User: The target is a bacterial LytTR family transcriptional regulator.

Target sequence: MKMIAIEDVVYFQAEDKYTKVVTGDGEALIRKSIKDLFEELDADAFWQIHRGTIVNLRAIARVDRDWRDQPVITLKGRDEKLTVSRTFAHRFKAM

Starting nanobody, numbered sequentially along the chain: QVQLVESGGGLVQAGGSLRLSCAASGFTVSTKNMGWYRQAPGKQRELVAAISSGGSTNYGDSVKGRFTISRGNAKNTVYLQMNSLSVEDTAVYYCARLLIKSLGGIYIMASGYWGQGTQVTVSS

Modelled complex:
């Protein structure tokens, strides 16, 4: 049995039937929907940014704007960017 | 606020038994996935037992057949019955709420910050 501390998660991302759990050390797959998972997470520490993506706020290095004025998230120590869909962008307006 | 309080540890001779208790507050244990993990000095945390909200159980290979996880729903408590203890079982034992049972036996812990753990020491 392998154990992941919730604090070590960078983001969750839906992939087909599964949700990918991304950590600094690698990836794992779980059988929980983004919706159900978000209901169990601390909303002060994790925000939904897409139907299929939840990000750890502590893993965010900065938030920029793209040419459409939509938030784009840069993660600490990672190259991939996360985009915030229009539906979820309202929480990033003050950032 | 969610809190988990572990108790029932102590000193026991090899071959002996102990029953650990984890009293929960701030949530209902019967609706959650729960687990026990342990940490010995200089070693990584090891998840030893898990019980799903539906009652399914899973055990680490090192404790399978010797340990039993259960719930006492009336007391909002999770138990770990530990039999045939050996020196290798010496550790601090912590209870945890598990968010997910993943594919391949990977678990995500909600938190280990809510309790102090309970020391189990097995003497030869």
């Amino acid at each position: 049995m392998k154990m992941i501390a919730i604090e070590d998660v960078v983001y969750f991302q839906a992939e087909d039937k599964y949700t990918k759990v991304v950590t600094g050390d690698g990836e794992a797959l779980i059988r929980k929907s983004i919706k159900d998972l978000f209901e169990e997470l601390d909303a002060d520490a994790f925000w939904q940014i897409h139907r299929g993506t939840i990000v750890n706020l502590r893993a965010i290095a900065r938030v920029d704007r793209d040419w459409r004025d939509q938030p784009v998230i840069t993660l600490k120590g990672r190259d991939e960017k996360l985009t915030v869909s229009r539906t979820f962008a309202h929480r990033f307006k003050a950032m | 606020q969610v809190q988990l309080v572990e108790s029932g540890g102590g000193l026991v001779q090899a071959g002996g038994s102990l029953r650990l208790s984890c009293a929960a507050s701030g949530f209902t244990v019967s609706t959650k996935n729960m687990g026990w993990y342990r940490q010995a000095p200089g070693k990584q945390r090891e998840l030893v037992a898990a019980i799903s909200s539906g009652g399914s159980t899973n055990y680490g290979d090192s404790v399978k057949g010797r340990f039993t996880i259960s719930r006492g729903n009336a007391k909002n408590t999770v138990y770990l019955q530990m039999n045939s203890l050996s020196v290798e079982d010496t550790a601090v034992y912590y209870c945890a709420r598990l968010l997910i049972k993943s594919l391949g036996g990977i678990y995500i812990m909600a938190s280990g910050y809510w309790g102090q753990g309970t020391q189990v020491t097995v003497s030869s």

Nothing here is measured; all structures and effects on binding are a model's predictions.

What happens to affinity when L99K, Y107V, A110R and Y113K are introduced into the binder?

Expert: Predicted affinity falls. In the starting binder, L99 rests against target I6, while Y107 contacts target M1 and forms backbone hydrogen bonds with K2 and I4. The mutant has no reliable placement, so no single substitution can be blamed. The starting design remains the incumbent, the best so far.

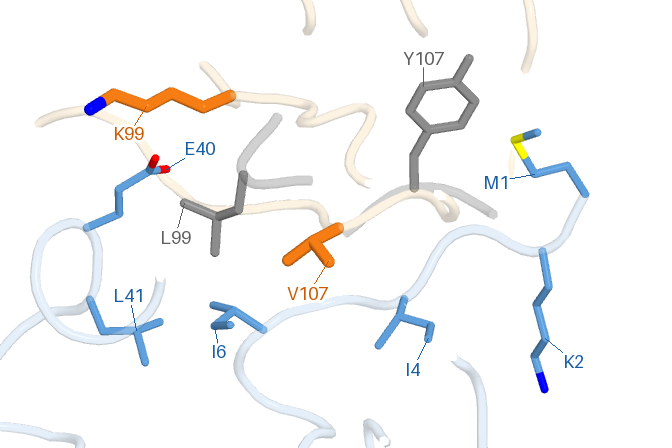
Binder Y107V and L99K near target M1, K2, I4 and I6, with old side chains gray, new ones orange and target residues blue. The close-ups each come from a single predicted structure, whose polar contacts are dashed; the text counts only contacts that most of the models share.

User: Do L99F, L103I, Y107D and Y113N compromise recognition of the target?

Expert: Yes, predicted recognition is compromised. Besides altering L99 and Y107 again, this replaces L103, which leans on target Y18 and bonds to the backbone of L29. Aspartate may be a poor neighbor for the nonpolar target M1, but the mutant's position is too uncertain to tell.

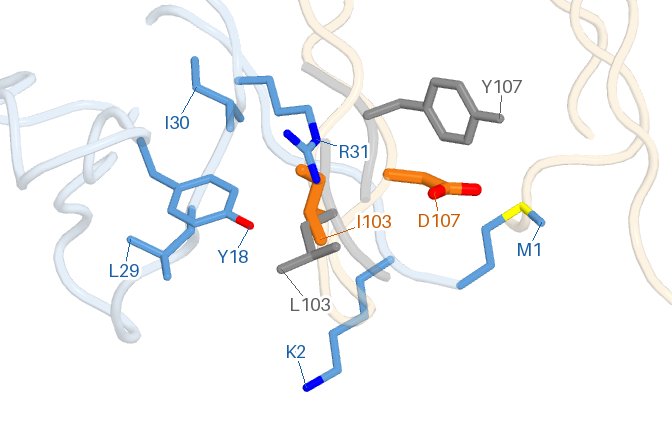
Binder Y107D and L103I with target M1, K2, Y18 and L29.

User: Is binding better after G104T, G105V, I106T and M109P, or not?

Expert: It's predicted to be worse, with no dependable bound structure. The incumbent's G105 and M109 pair with the target backbone at K2, I4 and I6, and its I106 contacts target K2, I4 and A28. Proline lacks a backbone NH and could interrupt that pairing, though the other substitutions may contribute.

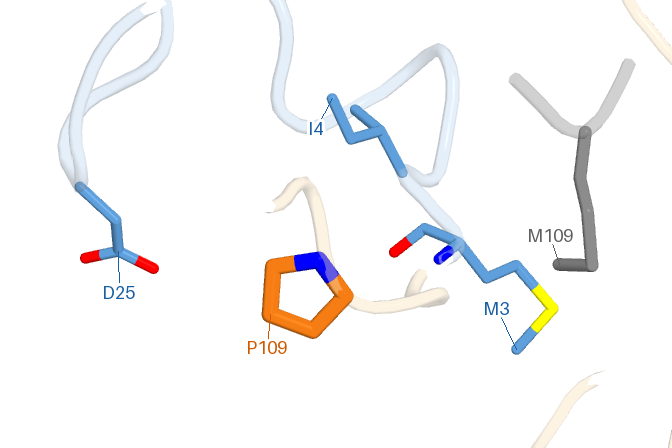
Binder M109P, laid onto the earlier design's pose, beside target M3, I4 and D25.

User: What happens to affinity with N58L and R97S?

Expert: Modelled affinity falls. Binder N58, in the CDR2 loop, sits against target M1, and R97 grazes target E40. Serine removes a positive charge near that acid, which might matter, but the mutant cannot be placed well enough to show a cause.

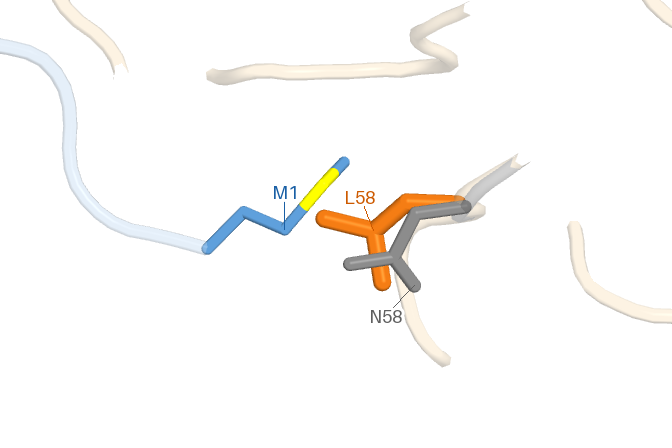
Binder N58L, overlaid on the earlier design's pose, next to target M1.

User: Do I100V, G105D, I106Q and M109V compromise recognition?

Expert: No, predicted recognition improves greatly, and this mutant becomes the incumbent. The smaller V100 keeps target I30 and K32 but releases L37, which binder L99 takes up in place of I6. D105 now lies against target M1, Q106 bonds to the backbone of K2, and V109 contacts I4.

The pose shifts, with binder A110 inheriting M109's backbone bonds to target I4 and I6, as though this part of the CDR3 loop slips by a residue. The gain cannot be assigned to any one substitution.

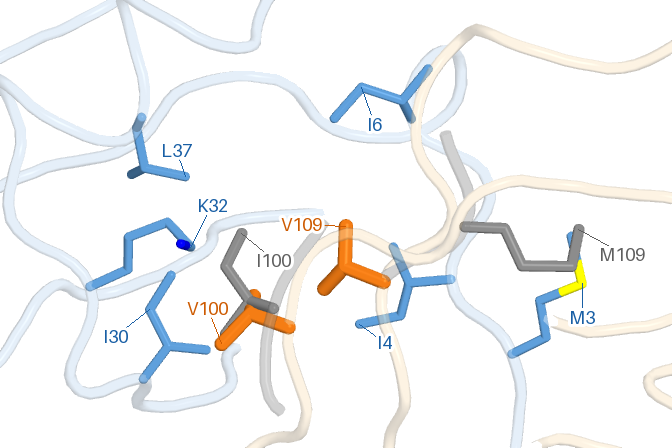
Binder I100V and M109V with target M3, I4, I6, I30, K32 and L37.

User: Is binding better after A110L and Y113K, or not?

Expert: No, it's computed to be worse. Like the alanine, L110 contacts target M3 and pairs with the backbone of I4 and I6. Neither tyrosine nor lysine at binder position 113 touches the target steadily, so the contacts leave the decline unexplained.

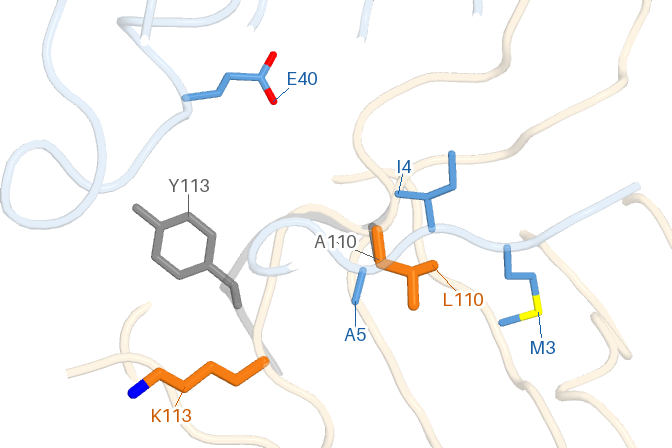
Binder A110L and Y113K with target M3, I4, A5 and E40.

User: What happens to affinity when S102K and A110V are introduced?

Expert: Predicted affinity falls sharply, and no clear binding arrangement emerges. The incumbent's S102 only skims target A28, L29 and I30, whereas A110 belongs to the backbone pairing. A long lysine or a branched valine might crowd its site, but their effects cannot be separated.

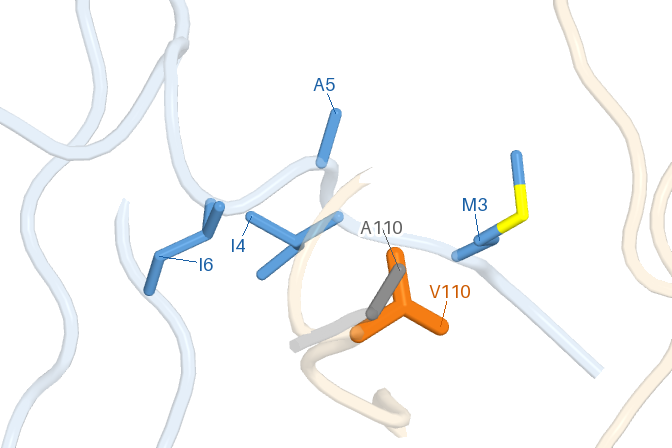
Binder A110V alongside target M3, I4, A5 and I6.

User: Do A110F and S111Q compromise recognition?

Expert: No, modelled recognition improves markedly, and both substitutions carry forward into a new incumbent. The pose shifts again: F110 leaves the backbone pairing to V109 and only brushes target I6, E40 and L41. Q111 settles against target A5, whereas serine merely grazes I6.

Elsewhere, binder R97 gains a salt bridge to target E40, D105 takes over the backbone bond to K2 from Q106, and Q106 meets I4. The benefit may come from this rearrangement more than from the phenylalanine's own contacts.

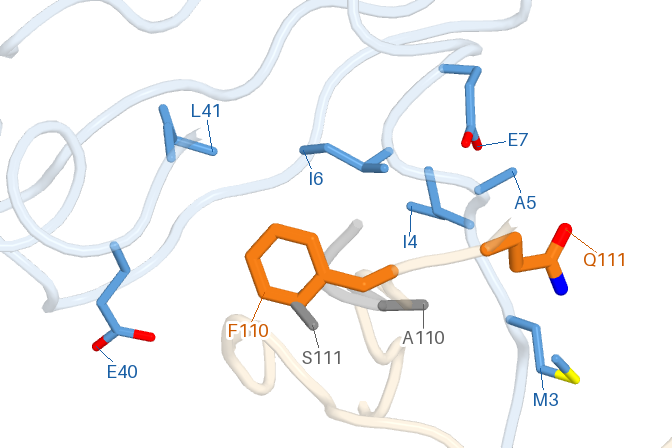
Binder A110F and S111Q among target A5, I6, E40 and L41.

User: Is binding better after Y59A, V100T, I108L and F110R, or not?

Expert: It's predicted to be much worse. The incumbent's I108 nestles among target I4, I6 and V21, and V100 meets I30 and K32, while Y59 and F110 touch only lightly. Changing shape and adding polarity around these largely nonpolar sites could spoil the fit, although the new contacts are uncertain.

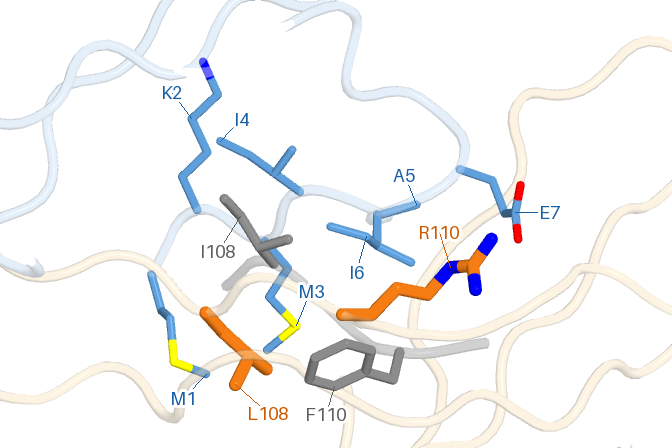
Binder I108L and F110R along target residues M1 through E7.

User: What do V100G, Q106D, Y107S and Q111Y do to affinity?

Expert: Expected affinity drops steeply. Every replaced residue has a target partner: V100 has I30 and K32, Q106 has I4, Y107 has M1, and Q111 has A5. Glycine and serine offer much less packing surface, a plausible cost, but the mutant has no trustworthy placement.

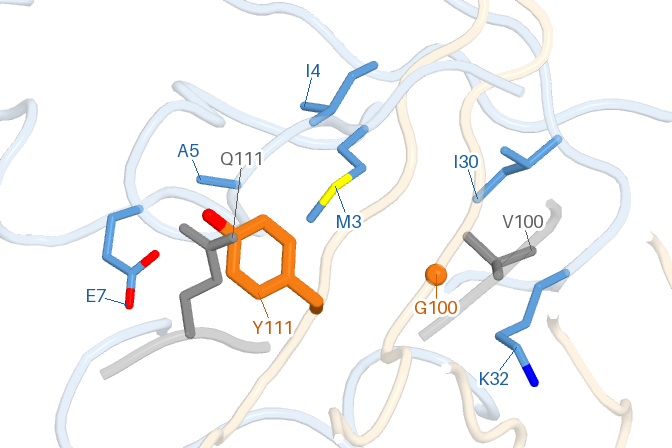
Binder Q111Y and V100G, laid onto the earlier design's pose, with target A5, I30 and K32.

User: Do D105P, Q106D, Y107N and I108L compromise recognition?

Expert: Yes, severely, according to the prediction. This rewrites a continuous stretch that covers target M1, I4, I6 and V21 and bonds to the backbone of K2 and I4. Proline may distort that pairing, though the mutant's geometry is unresolved and any of the substitutions could contribute.

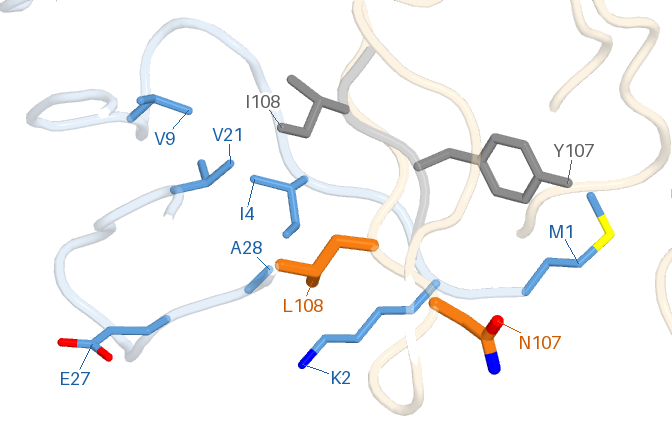
Binder I108L and Y107N, overlaid on the earlier design's pose, near target M1, K2, I4 and V21.

User: Is binding better after S52T, D105V, Q106D and Y107N, or not?

Expert: No, modelled binding is far worse. In a shifted pose, V105 and D106 leave the target's first residues and hover near R31, while N107 keeps only its backbone bond to K2. Binder L103 loses target Y18 and L29, and F110's new contact with I4 apparently cannot compensate. Binder position 52 has no lasting contact before or after.

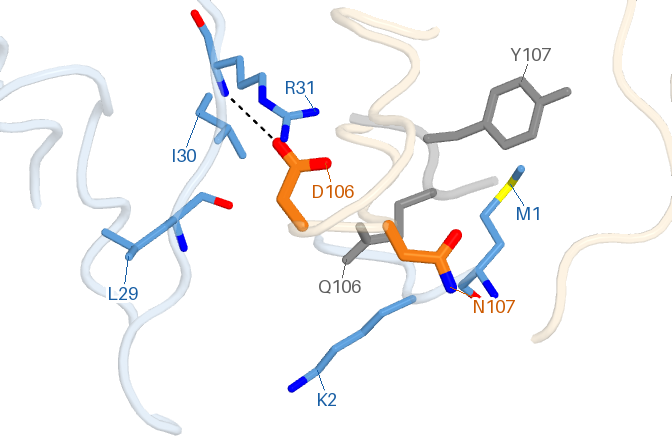
Binder Y107N and Q106D, with the old binder laid onto the new pose, near target M1, K2, L29 and R31.

User: What happens to affinity with Y107E and Q111V?

Expert: Computed affinity falls a long way. E107 retains target M1 and K2 but loses the backbone bond to I4, and V111 now pairs with I4 and I6. As the pose moves, binder N58 and D105 lose target M1, and L103 loses Y18. The new alignment seems to sacrifice more than it recovers.

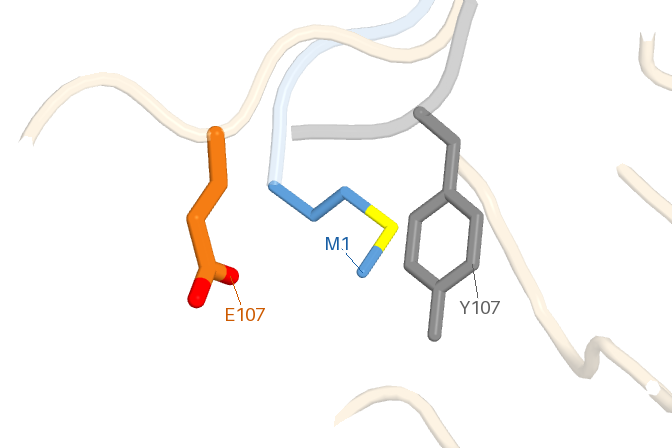
Binder Y107E beside target M1, with the old binder overlaid on the new pose.

User: Do N58G, S102R, D105N and F110D compromise recognition?

Expert: Yes, predicted recognition suffers badly. Binder N58 and D105 both touch target M1 in the incumbent, and glycine removes one of those side chains. Aspartate at binder position 110 might also repel target E40. Both explanations are tentative because the mutant finds no convincing fit.

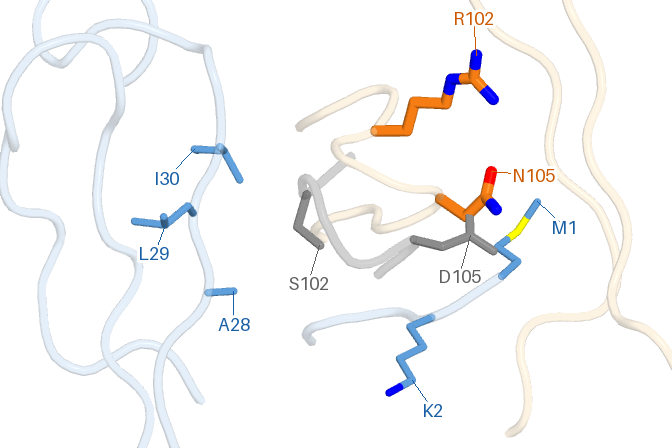
Binder D105N and S102R with target M1, K2, A28, L29 and I30.

User: Is binding better after V100E and D105Y, or not?

Expert: It's expected to be much worse. E100 still reaches target I30 and K32, but Y105 only grazes M1 and K2 and loses the backbone bond. Binder F110 gains contact with target E40. The lost bond, or a charge beside the nonpolar I30, could account for the decline.

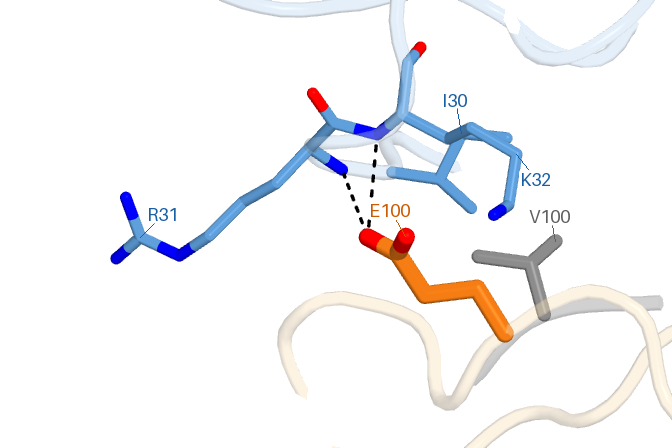
Binder V100E beside target I30, R31 and K32.

User: What happens to affinity when S102R, D105E, F110R and G112R are introduced?

Expert: Predicted affinity falls heavily, with no well-defined complex. Of the replaced residues, only D105 makes firm contact, at target M1 and K2. Binder F110 and G112 lie near target E40 and E7 respectively, so adding arginines near acids is not enough in this combination.

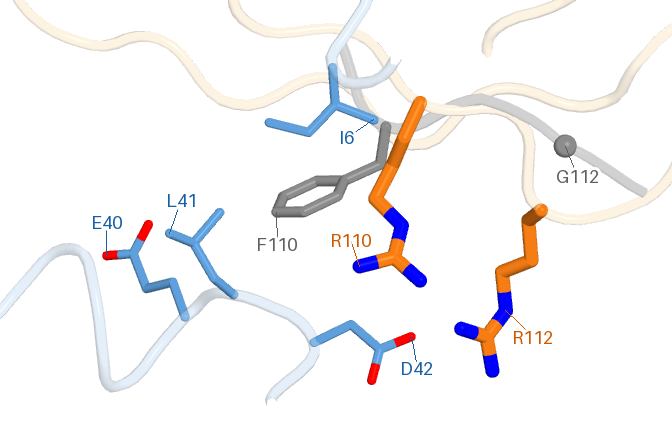
Binder F110R and G112R with target I6, E40, L41 and D42.

User: Do V100Q and Q106E compromise recognition?

Expert: Yes, modelled recognition is greatly compromised. Q100 keeps target I30 but loses K32, and E106 trades contact with I4 for a backbone bond to K2. Binder I108 also loses target I6. The binder's own K32 gains a salt bridge with target E40, which seemingly fails to offset the lost packing.

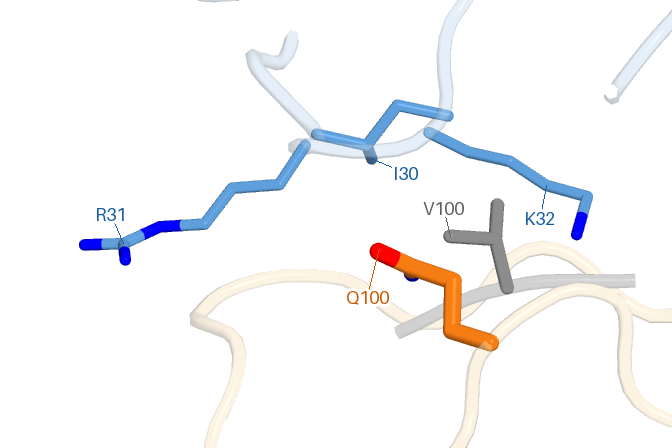
Binder V100Q near target I30, R31 and K32.

User: Is binding better after S102I and L103V, or not?

Expert: No, it's predicted to be far worse. I102 finds no steady partner. The shorter V103 keeps target Y18 and L29 and exchanges R31 for I30, but loses its backbone bond to L29. Binder D105, Q106 and Y107 also lose interactions with target K2, I4 and M1 respectively, suggesting that the disturbance spreads along the loop.

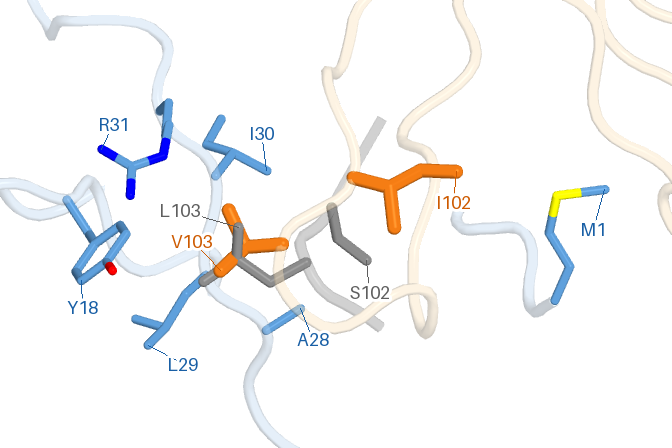
Binder L103V and S102I with target Y18, A28, L29, I30 and R31.

User: What do S102V and D105T do to affinity?

Expert: Computed affinity drops sharply. V102 makes firmer contact with target A28 than serine does, but T105 lets go of M1 and K2. Binder Q106 loses target I4, and Y107 loses both M1 and its backbone bond to K2. The local gain appears outweighed by loosening along the target's first strand.

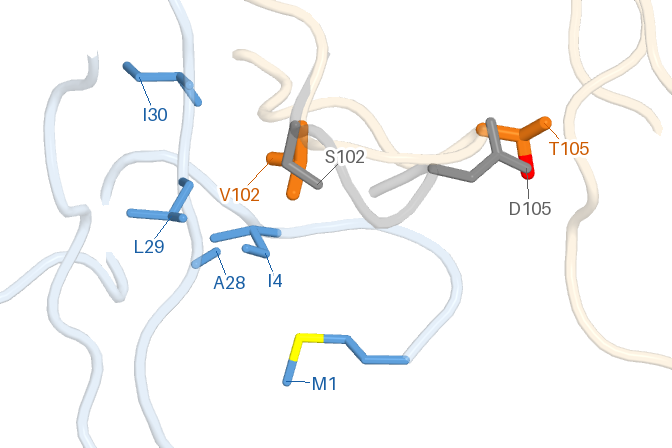
Binder S102V and D105T with target M1, I4, A28, L29 and I30.

User: Which design is best overall?

Expert: The incumbent carrying I100V, G105D, I106Q, M109V, A110F and S111Q. It is predicted to bind far better than the start, and its interface is modelled with confidence.

Its sequence: QVQLVESGGGLVQAGGSLRLSCAASGFTVSTKNMGWYRQAPGKQRELVAAISSGGSTNYGDSVKGRFTISRGNAKNTVYLQMNSLSVEDTAVYYCARLLVKSLGDQYIVFQGYWGQGTQVTVSS

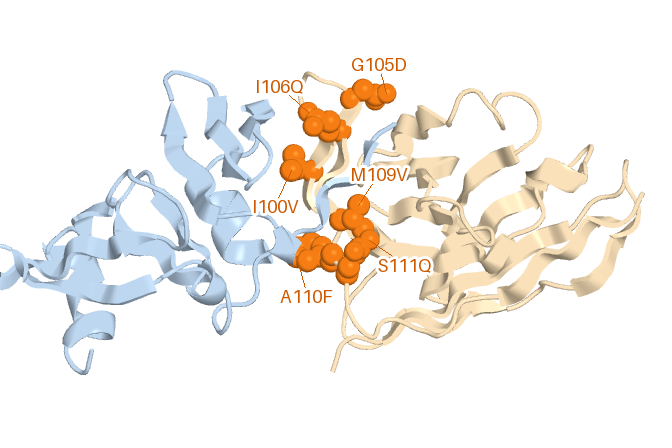
The whole final complex, with the target pale blue, the binder pale orange and side chains that differ from the start as orange spheres.

User: What does this target want from a binder?

Expert: The predictions favor a CDR3 that lies alongside the target's first strand, with binder D105, Y107 and V109 hydrogen bonding to the backbone of K2, I4 and I6. Mostly nonpolar packing surrounds that pairing: aromatic Y107 on target M1, branched I108 among I4, I6 and V21, and compact V109 on M3. Uncharged Q106 and Q111 cover target I4 and A5, while binder Y37, R45, L47 and N58 flank M1 and M3.

On the neighboring surface, they favor aliphatic side chains: binder L99 against target L37, V100 against I30 and K32, and L103 against Y18, L29 and R31. Binder R97 supplies a positive partner for target E40, and F110 accompanies the preferred pose despite touching little.

They disfavor mutants that put proline into the paired stretch, glycine or polar residues at binder position 100, acids at 106, or charges at 110. Every mutant replacing S102 or Y107, or D105 once it is present, also fares worse. Because the substitutions always come in groups, these preferences are inferred from combinations. The recurring pattern is that a new local contact tends not to improve predicted binding when backbone pairing or nearby packing is lost.